The target is a PilZ domain-containing protein from Sphingomonadaceae.

Target sequence: MIEQTVPYALAAEEDRCAPRFDVHIPSILRPSGEAGFKVIVTNLSVAGFACDVVTGMRAGARCWLTLPGLSGLQAEIVWNNHGAVGGAFSNLINEAVLATIVARYRTGG

Starting nanobody, numbered sequentially along the chain: QVQLQESGGGLVQPGGSLTLSCAASGYTSSIYSMGWFRQAPGKENEGVAAIHLKYGVATYADSVKGRFTISRDNAKDTVYLRMNSLKPEDTAIYYCASKTYDPRYRGRYAYWGQGTQVTVSS

A model of the two together, with the target as the first chain:
Amino acid sequence: MIEQTVPYALAAEEDRCAPRFDVHIPSILRPSGEAGFKVIVTNLSVAGFACDVVTGMRAGARCWLTLPGLSGLQAEIVWNNHGAVGGAFSNLINEAVLATIVARYRTGG
Amino acid sequence: QVQLQESGGGLVQPGGSLTLSCAASGYTSSIYSMGWFRQAPGKENEGVAAIHLKYGVATYADSVKGRFTISRDNAKDTVYLRMNSLKPEDTAIYYCASKTYDPRYRGRYAYWGQGTQVTVSS
């Protein structure tokens, strides 16, 4: 059911080629015009993210994601499956910065 | 396999409080998040609250923020939903659900309880 949506493939068309990493990163998600709230980012690439959220953010909603040690990253919600949301960054994350964050928060092991 | 067992539902007057419990059993080291969903008659299932078991980070539906609190007791593999200031629109069957590290589920809720009824009426 949920796997029928292909939000990663649609969230960032350039992201089809970018590797994505399974992570668990305590972060802040802030919908534009609202207060931010704590989330866990569960998947991250240079072009986008997924995080656990039970609230209903709709596709097209603008937001900011603050990862540990970084300034807020502007993004847009692409999908919501009623337990997670996926978003696309307005600007790609630097690959070296991504590698550092992934090394610290990668799940498994 | 993980089994989830809800308890604590019941009948309460508007403005009242209830605490729901969800106990996980079985291979509980495989789950990383637990949460609550609800379904009112004739309505879609909706997320209410969820908590990450390691980091304790909780998220809430807008309709319950400030009134409901999810918490965890990892020693008992149990999460709680404290529901205050209950309204008639909170009437629903409340289901506990959990997410697993198993990549076959990839961020979906893999395990579900049987549900517990909460009814808010005068």
């Amino acid at each position: 059911m949920i796997e029928q949506t292909v939000p990663y493939a649609l969230a960032a068309e350039e992201d089809r080629c970018a590797p994505r990493f399974d992570v668990h990163i305590p972060s802040i998600l802030r919908p534009s015009g609202e207060a931010g709230f704590k989330v866990i980012v569960t998947n991250l690439s240079v072009a986008g993210f997924a995080c656990d959220v039970v609230t209903g953010m709709r596709a097209g909603a603008r937001c900011w994601l603050t990862l540990p040690g970084l300034s807020g990253l502007q993004a847009e919600i692409v999908w919501n499956n009623h337990g997670a949301v996926g978003g696309a960054f307005s600007n790609l994350i630097n690959e070296a910065v991504l590698a550092t964050i992934v090394a610290r928060y990668r799940t498994g092991g | 396999q993980v089994q989830l067992q809800e308890s604590g539902g019941g009948l309460v007057q508007p403005g009242g409080s209830l605490t729901l419990s969800c106990a996980a059993s079985g291979y509980t080291s495989s789950i990383y998040s637990m949460g609550w969903f609800r379904q009112a008659p004739g309505k879609e299932n909706e997320g209410v609250a969820a908590i990450h078991l390691k980091y304790g980070v909780a998220t809430y539906a807008d309709s319950v923020k400030g009134r409901f609190t999810i918490s965890r007791d990892n020693a008992k593999d149990t999460v709680y939903l404290r529901m205050n200031s209950l309204k008639p629109e909170d009437t629903a069957i409340y289901y506990c659900a959990s997410k697993t590290y198993d990549p076959r589920y990839r961020g979906r809720y893999a395990y579900w309880g049987q549900g517990t009824q909460v009814t808010v009426s005068s």

All structures and binding outcomes here are computer predictions, and none was measured.

V57E was predicted to be strongly deleterious relative to the starting design. Val57, in the binder's CDR2, had rested against the target's strand residues Lys38, Val39 and Ile40, and the glutamate variant could not be placed reliably on the target. Burying a carboxylate against this largely nonpolar surface was probably too costly, even with a lysine nearby.

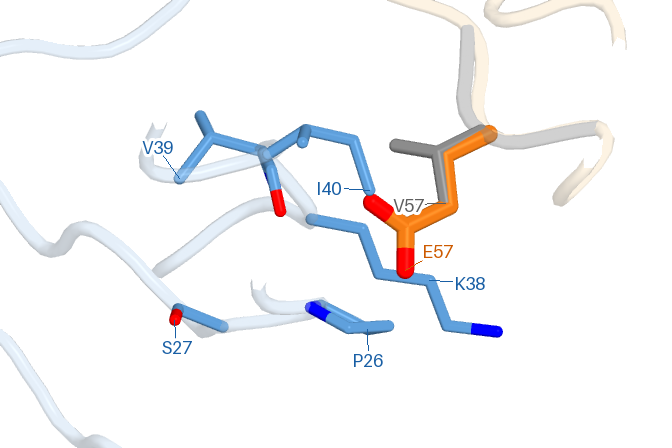
V57E laid onto the earlier pose near target Pro26, Lys38, Val39 and Ile40, with the old side chain gray, the new one orange and target residues blue. Each close-up shows one of several predicted models, with close polar atoms joined by dashes; the text goes by what most predictions agree on, which may be fewer bonds.

Y109H was predicted to bind much more weakly. The binder's Tyr109, in CDR3, had lain against target Gly83, whereas histidine made no lasting contact. Glycine leaves its backbone exposed, and a broad tyrosine ring may cover that surface better than a smaller side chain can.

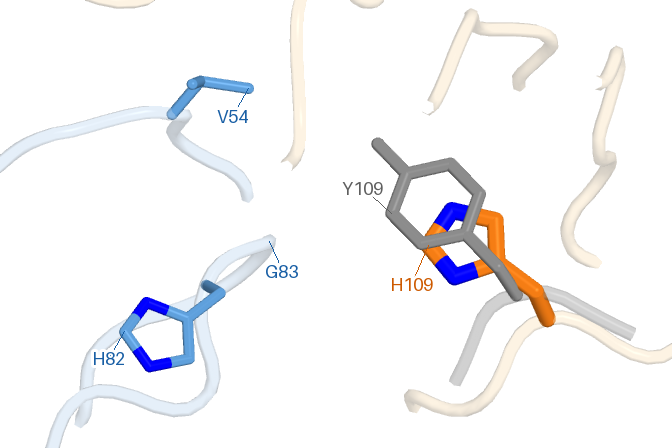
Y109H with target Val54, His82 and Gly83.

For Y32A+S33K+Y109V, the predicted effect was strongly negative, and no dependable binding mode emerged. The variant removed the binder's rings from target His24 and Gly83, and put a long lysine where Ser33, in CDR1, had only grazed target Asp52. Lost packing or crowding could each have outweighed any charge attraction.

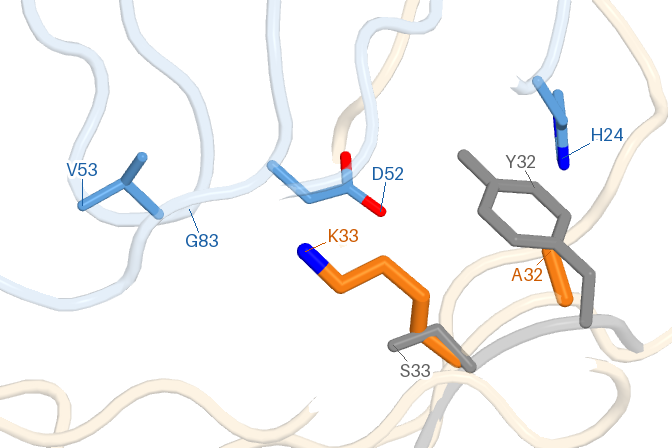
Y32A and S33K laid onto the earlier pose near target His24, Asp52, Val53 and Gly83.

S33K+H52L+V57W was predicted to be highly damaging, leaving the docking uncertain. The binder's His52, in CDR2, had hydrogen-bonded to target His24 and packed against both it and Ile40. Leucine's side chain cannot form that bond, while lysine and tryptophan added considerable bulk at binder positions 33 and 57. No one change could be blamed.

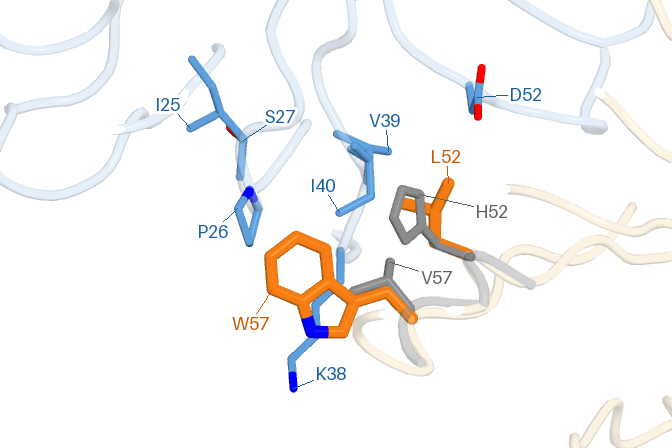
H52L and V57W laid onto the earlier pose near target Pro26, Lys38, Val39, Ile40 and Asp52.

A50V was predicted to be deleterious. The binder's Ala50, in CDR2, had only brushed target Val54, and valine packed against it more fully. However, the hydrogen bond from binder Lys99 to the backbone of target Gly83 disappeared. The extra bulk may have shifted the interface enough to trade a useful polar contact for a small hydrophobic one.

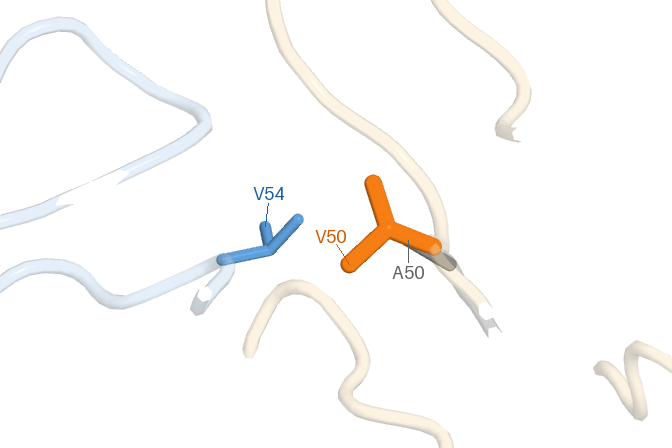
A50V with target Val54.

Y55Q+V57Y+Y109S was predicted to bind far more weakly, with no well-defined complex. The binder's Tyr55, in CDR2, had covered target His24, Pro26 and Ile40, a patch that flexible, polar glutamine seems poorly suited to. The variant also put a large ring against the target's Lys38–Ile40 strand and took one away from Gly83, so the cause remained unresolved.

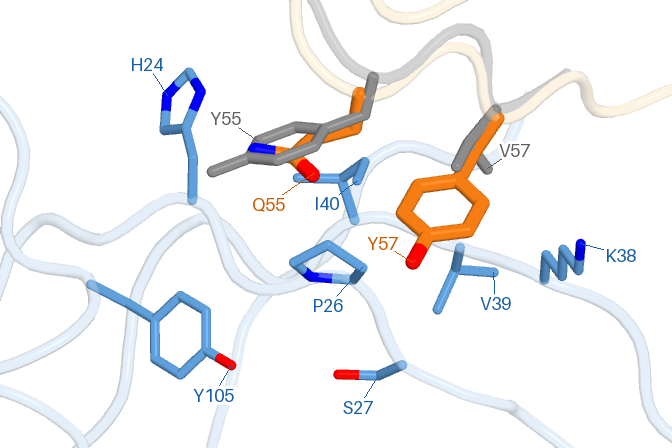
Y55Q and V57Y laid onto the earlier pose near target His24, Pro26, Lys38, Val39 and Ile40.

The predicted effect of K54R+Y101T+Y105V was sharply negative, and the binder's placement became unreliable. Its Lys54 and Tyr105 had made no persistent target contacts, but Tyr101, in CDR3, had packed against target His24. Losing that ring was the most direct explanation, although the other changes could have altered the loops' shapes.

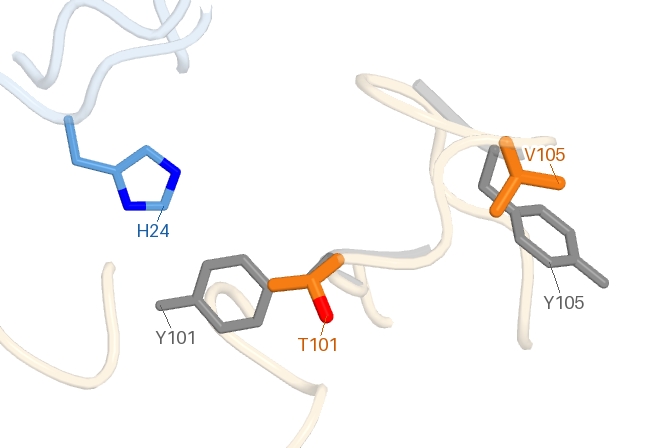
Y101T and Y105V with target His24.

R108H was predicted to be beneficial and became the running best. The binder's Arg108, in CDR3, had had no stable partner on the target, and histidine made only a glancing contact with Asn81. So light a touch did not explain the gain.

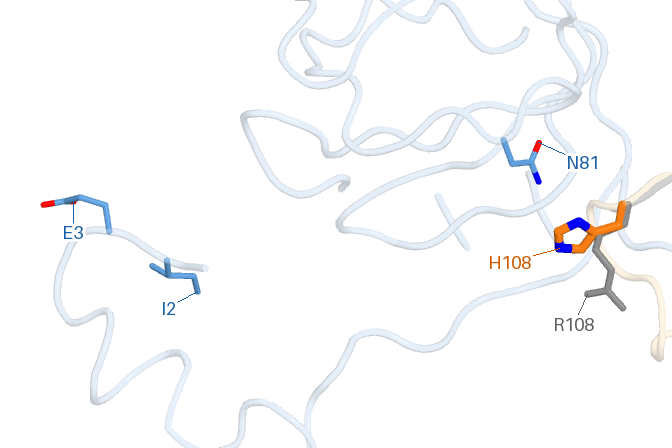
R108H with target Ile2, Glu3 and Asn81.

Y101D, made on that new running best, was predicted to be strongly deleterious. Where the binder's tyrosine had packed against target His24, aspartate hardly reached it. New packing between binder Phe37 and target His82 did not compensate. This single change suggested that position 101 needed a ring's broad surface, which a short, charged group could not supply.

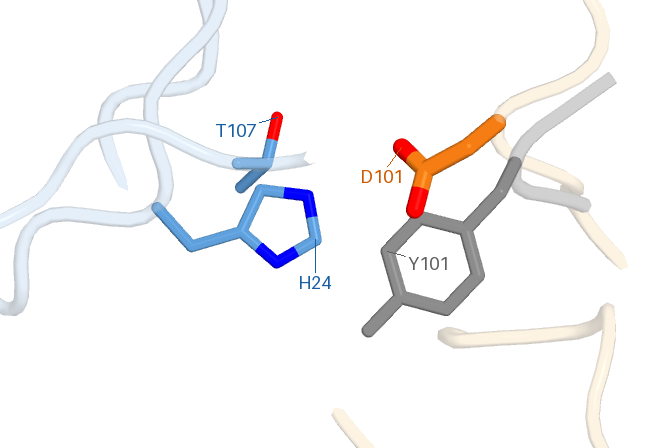
Y101D with target His24 and Thr107.

Y55F+Y101S+H108R was predicted to be very damaging and gave no trustworthy pose. Phenylalanine retained the ring that had faced target His24, Pro26 and Ile40, and the reversion at binder position 108 undid the earlier gain. Serine removed the ring at position 101, a plausible main cause, though the value of Tyr55's hydroxyl remained unknown.

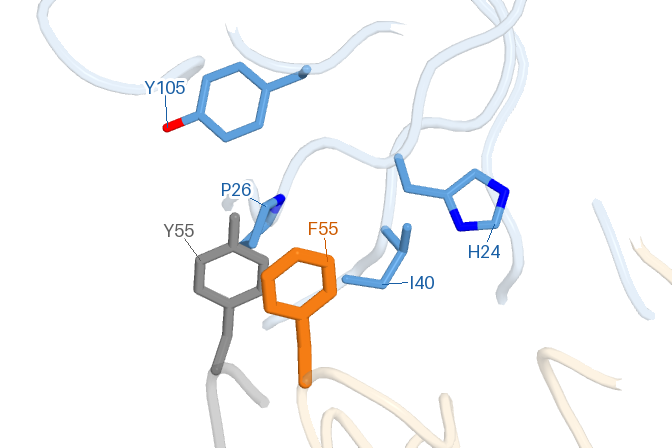
Y55F with target His24, Pro26, Ile40 and Tyr105.

Y55V+K99S+Y101K was predicted to bind much more weakly, without a settled orientation. The binder's Lys99, in CDR3, had packed against target Asp52, formed a salt bridge with it and hydrogen-bonded to the Gly83 backbone. Serine has neither the reach nor the charge for that role. The rings at binder positions 55 and 101 also left target His24, so these losses could not be separated.

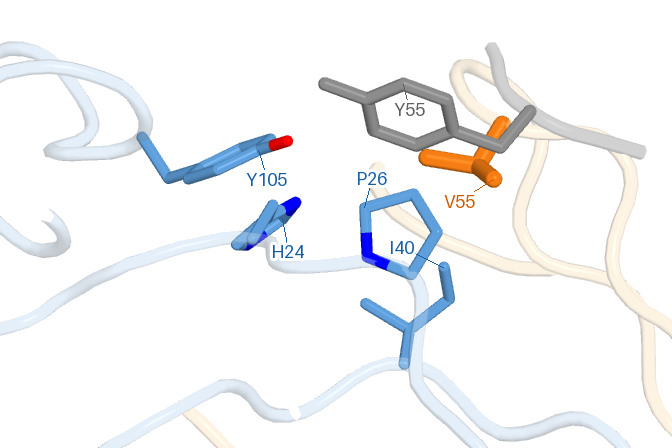
Y55V laid onto the earlier pose near target His24, Pro26, Ile40 and Tyr105.

For H52F+T59V+Y101Q, the predicted effect was strongly negative, and the complex was poorly determined. The binder's Thr59, in CDR2, had packed against target Val53 and hydrogen-bonded to the Val54 backbone. Valine has a similar shape but no hydroxyl, just as phenylalanine lacks the nitrogens that let binder His52 bond to target His24. Shape alone may have been insufficient, but the loss of the ring at position 101 confounded that reading.

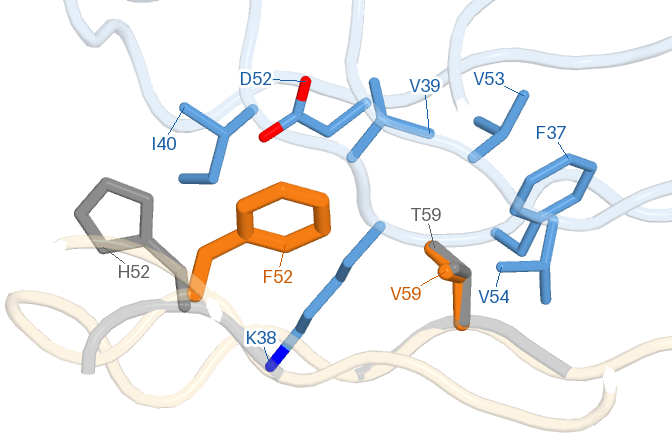
H52F and T59V laid onto the earlier pose near target Phe37, Ile40, Asp52, Val53 and Val54.

R106G was predicted to be severely deleterious. The binder's Arg106, in CDR3, had formed a salt bridge with target Asp22. With glycine there, the binder adopted a different pose in which this position merely skimmed target Trp79. The charge pair probably helped fix the orientation, and glycine may also have loosened the loop.

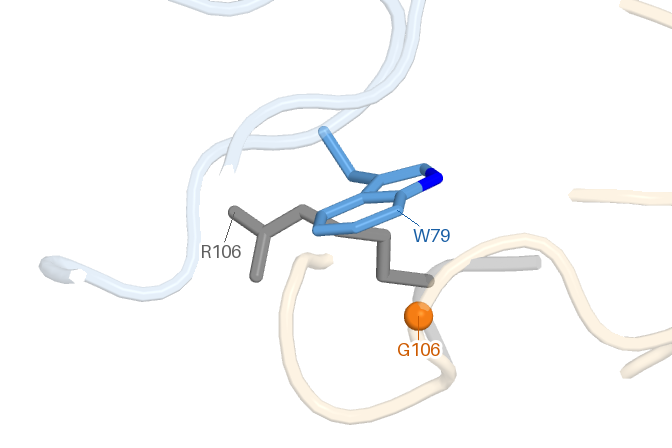
R106G with target Trp79, the old binder laid onto the new pose.

Y101F+G107Y+H108R was predicted to be advantageous and became the running best, with arginine restored at position 108. The binder's Gly107, in CDR3, had offered only a backbone hydrogen bond to target Asn81. Tyrosine kept that bond, packed against target Val6, Asn43, Ala50 and Trp79, and hydrogen-bonded to Asn43. Binder Phe101 stayed on target His24 and also reached Thr107, suggesting that the hydroxyl at position 101 was dispensable.

The target's N-terminal segment also joined the interface. Binder Arg108 packed against its Gln4 and Val6, the backbone of binder Tyr109 bonded to Gln4, and binder Asn45 and Trp112 met Ile2. Tyr107 looked the likeliest source of the gain, but it was not introduced alone.

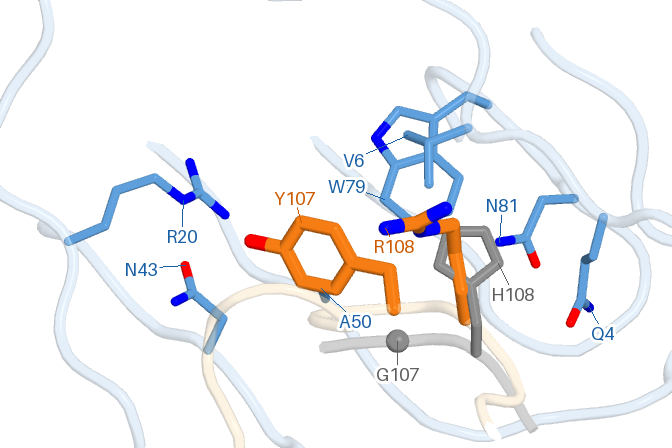
G107Y and H108R with target Gln4, Val6, Asn43, Ala50, Trp79 and Asn81.

Y32D+H52S+Y107L was predicted to bind far more weakly, and no credible docking was found. The binder lost the Tyr32 ring and the His52 imidazole from around target His24. Leucine at position 107 remained hydrophobic but offered neither a flat face for target Trp79 nor a hydroxyl for Asn43. Damage at either site could have accounted for the result.

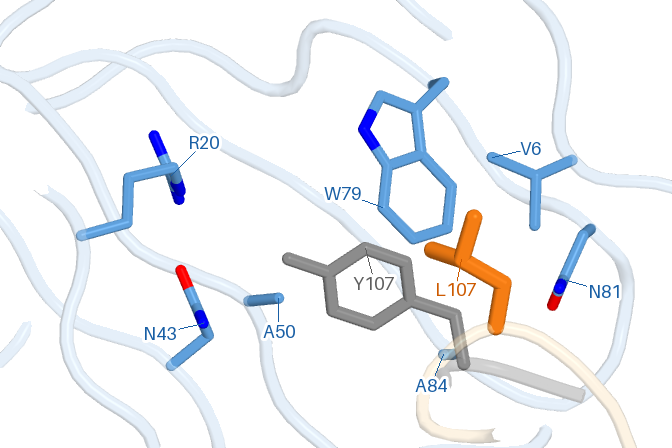
Y107L laid onto the earlier pose near target Val6, Asn43, Ala50, Trp79 and Asn81.

S30R+S33T+V57I was predicted to be beneficial and was carried forward as the running best. In the binder's CDR1, Arg30 made no sustained target contact, like the serine before it. Thr33 packed against and hydrogen-bonded to target Asp52, which serine had scarcely touched. Ile57 kept valine's contacts with target Lys38, Val39 and Ile40 and extended to Pro26, while binder Thr59 gained packing against target Phe37 and Val54. Adding just a methyl group at positions 33 and 57 may have filled gaps without crowding, though neither change was isolated.

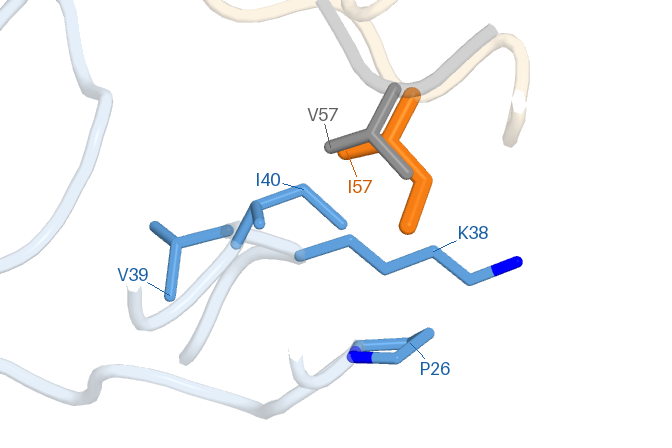
V57I with target Pro26, Lys38, Val39 and Ile40.

Y107V was predicted to be highly damaging. In the running best, binder Tyr107 had lain among target Val6, Asn43, Ala50 and Trp79, hydrogen-bonding to Glu14 as well as Asn43. The valine variant had no convincing pose, which singled out the tyrosine as important. Since earlier designs had docked with glycine here, lost contacts were probably only part of the reason, and branched valine may also have strained the loop.

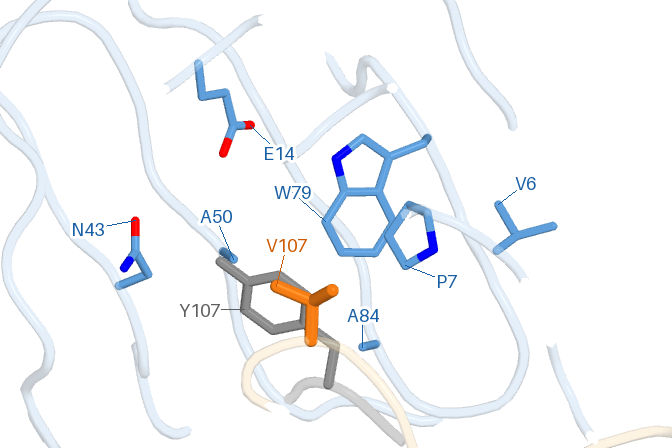
Y107V with target Val6, Glu14, Asn43, Ala50 and Trp79.

The predicted effect of T59W+K99Y+Y107L was strongly negative, with the binding mode left in doubt. Tryptophan replaced the binder's compact threonine beside target Phe37, Val53 and Val54. Tyrosine at position 99 could not preserve the salt bridge to target Asp52, and leucine removed the ring beside target Trp79. Each was a plausible liability.

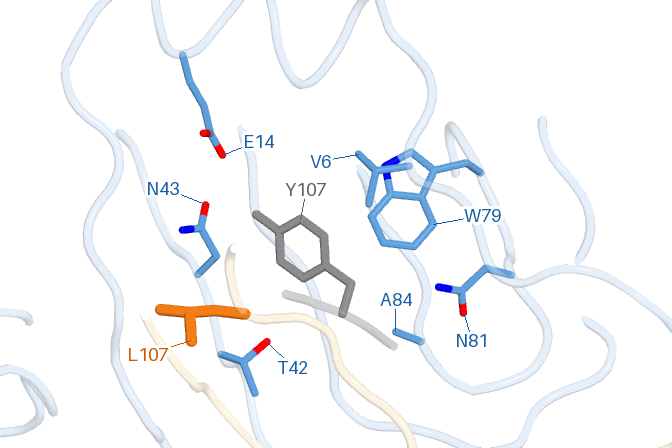
Y107L laid onto the earlier pose near target Val6, Glu14, Asn43, Trp79 and Asn81.

The best design overall differed from the start by S30R+S33T+V57I+Y101F+G107Y. It was predicted to bind far more tightly, with a confidently modelled interface.

Final sequence: QVQLQESGGGLVQPGGSLTLSCAASGYTSRIYTMGWFRQAPGKENEGVAAIHLKYGIATYADSVKGRFTISRDNAKDTVYLRMNSLKPEDTAIYYCASKTFDPRYRYRYAYWGQGTQVTVSS

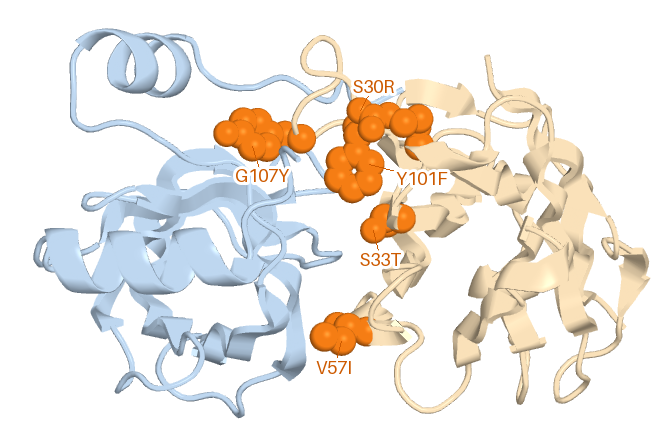
The final complex, with the target pale blue, the binder pale orange and side chains that differ from the start as orange spheres.

The predictions favored aromatic side chains at several sites on this target. Binder Tyr107 spanned target Val6, Ala50 and Trp79 while bonding to Glu14 and Asn43, and binder Tyr109 covered target Gly83 and Gln4. Around target His24, the favored arrangement was phenylalanine or tyrosine at binder position 101, together with Tyr32, Tyr55 and the hydrogen-bonding His52. Positions 101, 107 and 109 had support from single changes, whereas the others were altered only in combination.

The predictions also favored positive charges facing the target's aspartates, with binder Arg106 on Asp22 and, less directly tested, Lys99 on Asp52. Compact side chains suited the remaining sites: isoleucine or valine at binder position 57 against the target's Lys38–Ile40 strand, threonine at 33 beside target Asp52, and threonine at 59 for the Val54 backbone. They argued against a carboxylate at 57 or 101, enlarging Ala50 to valine, stripping the side chain from 106, and replacing the rings at 101, 107 or 109 with smaller or nonaromatic side chains. Much bulkier residues at 33, 57 and 59 also fared poorly in the predictions, though always alongside other changes.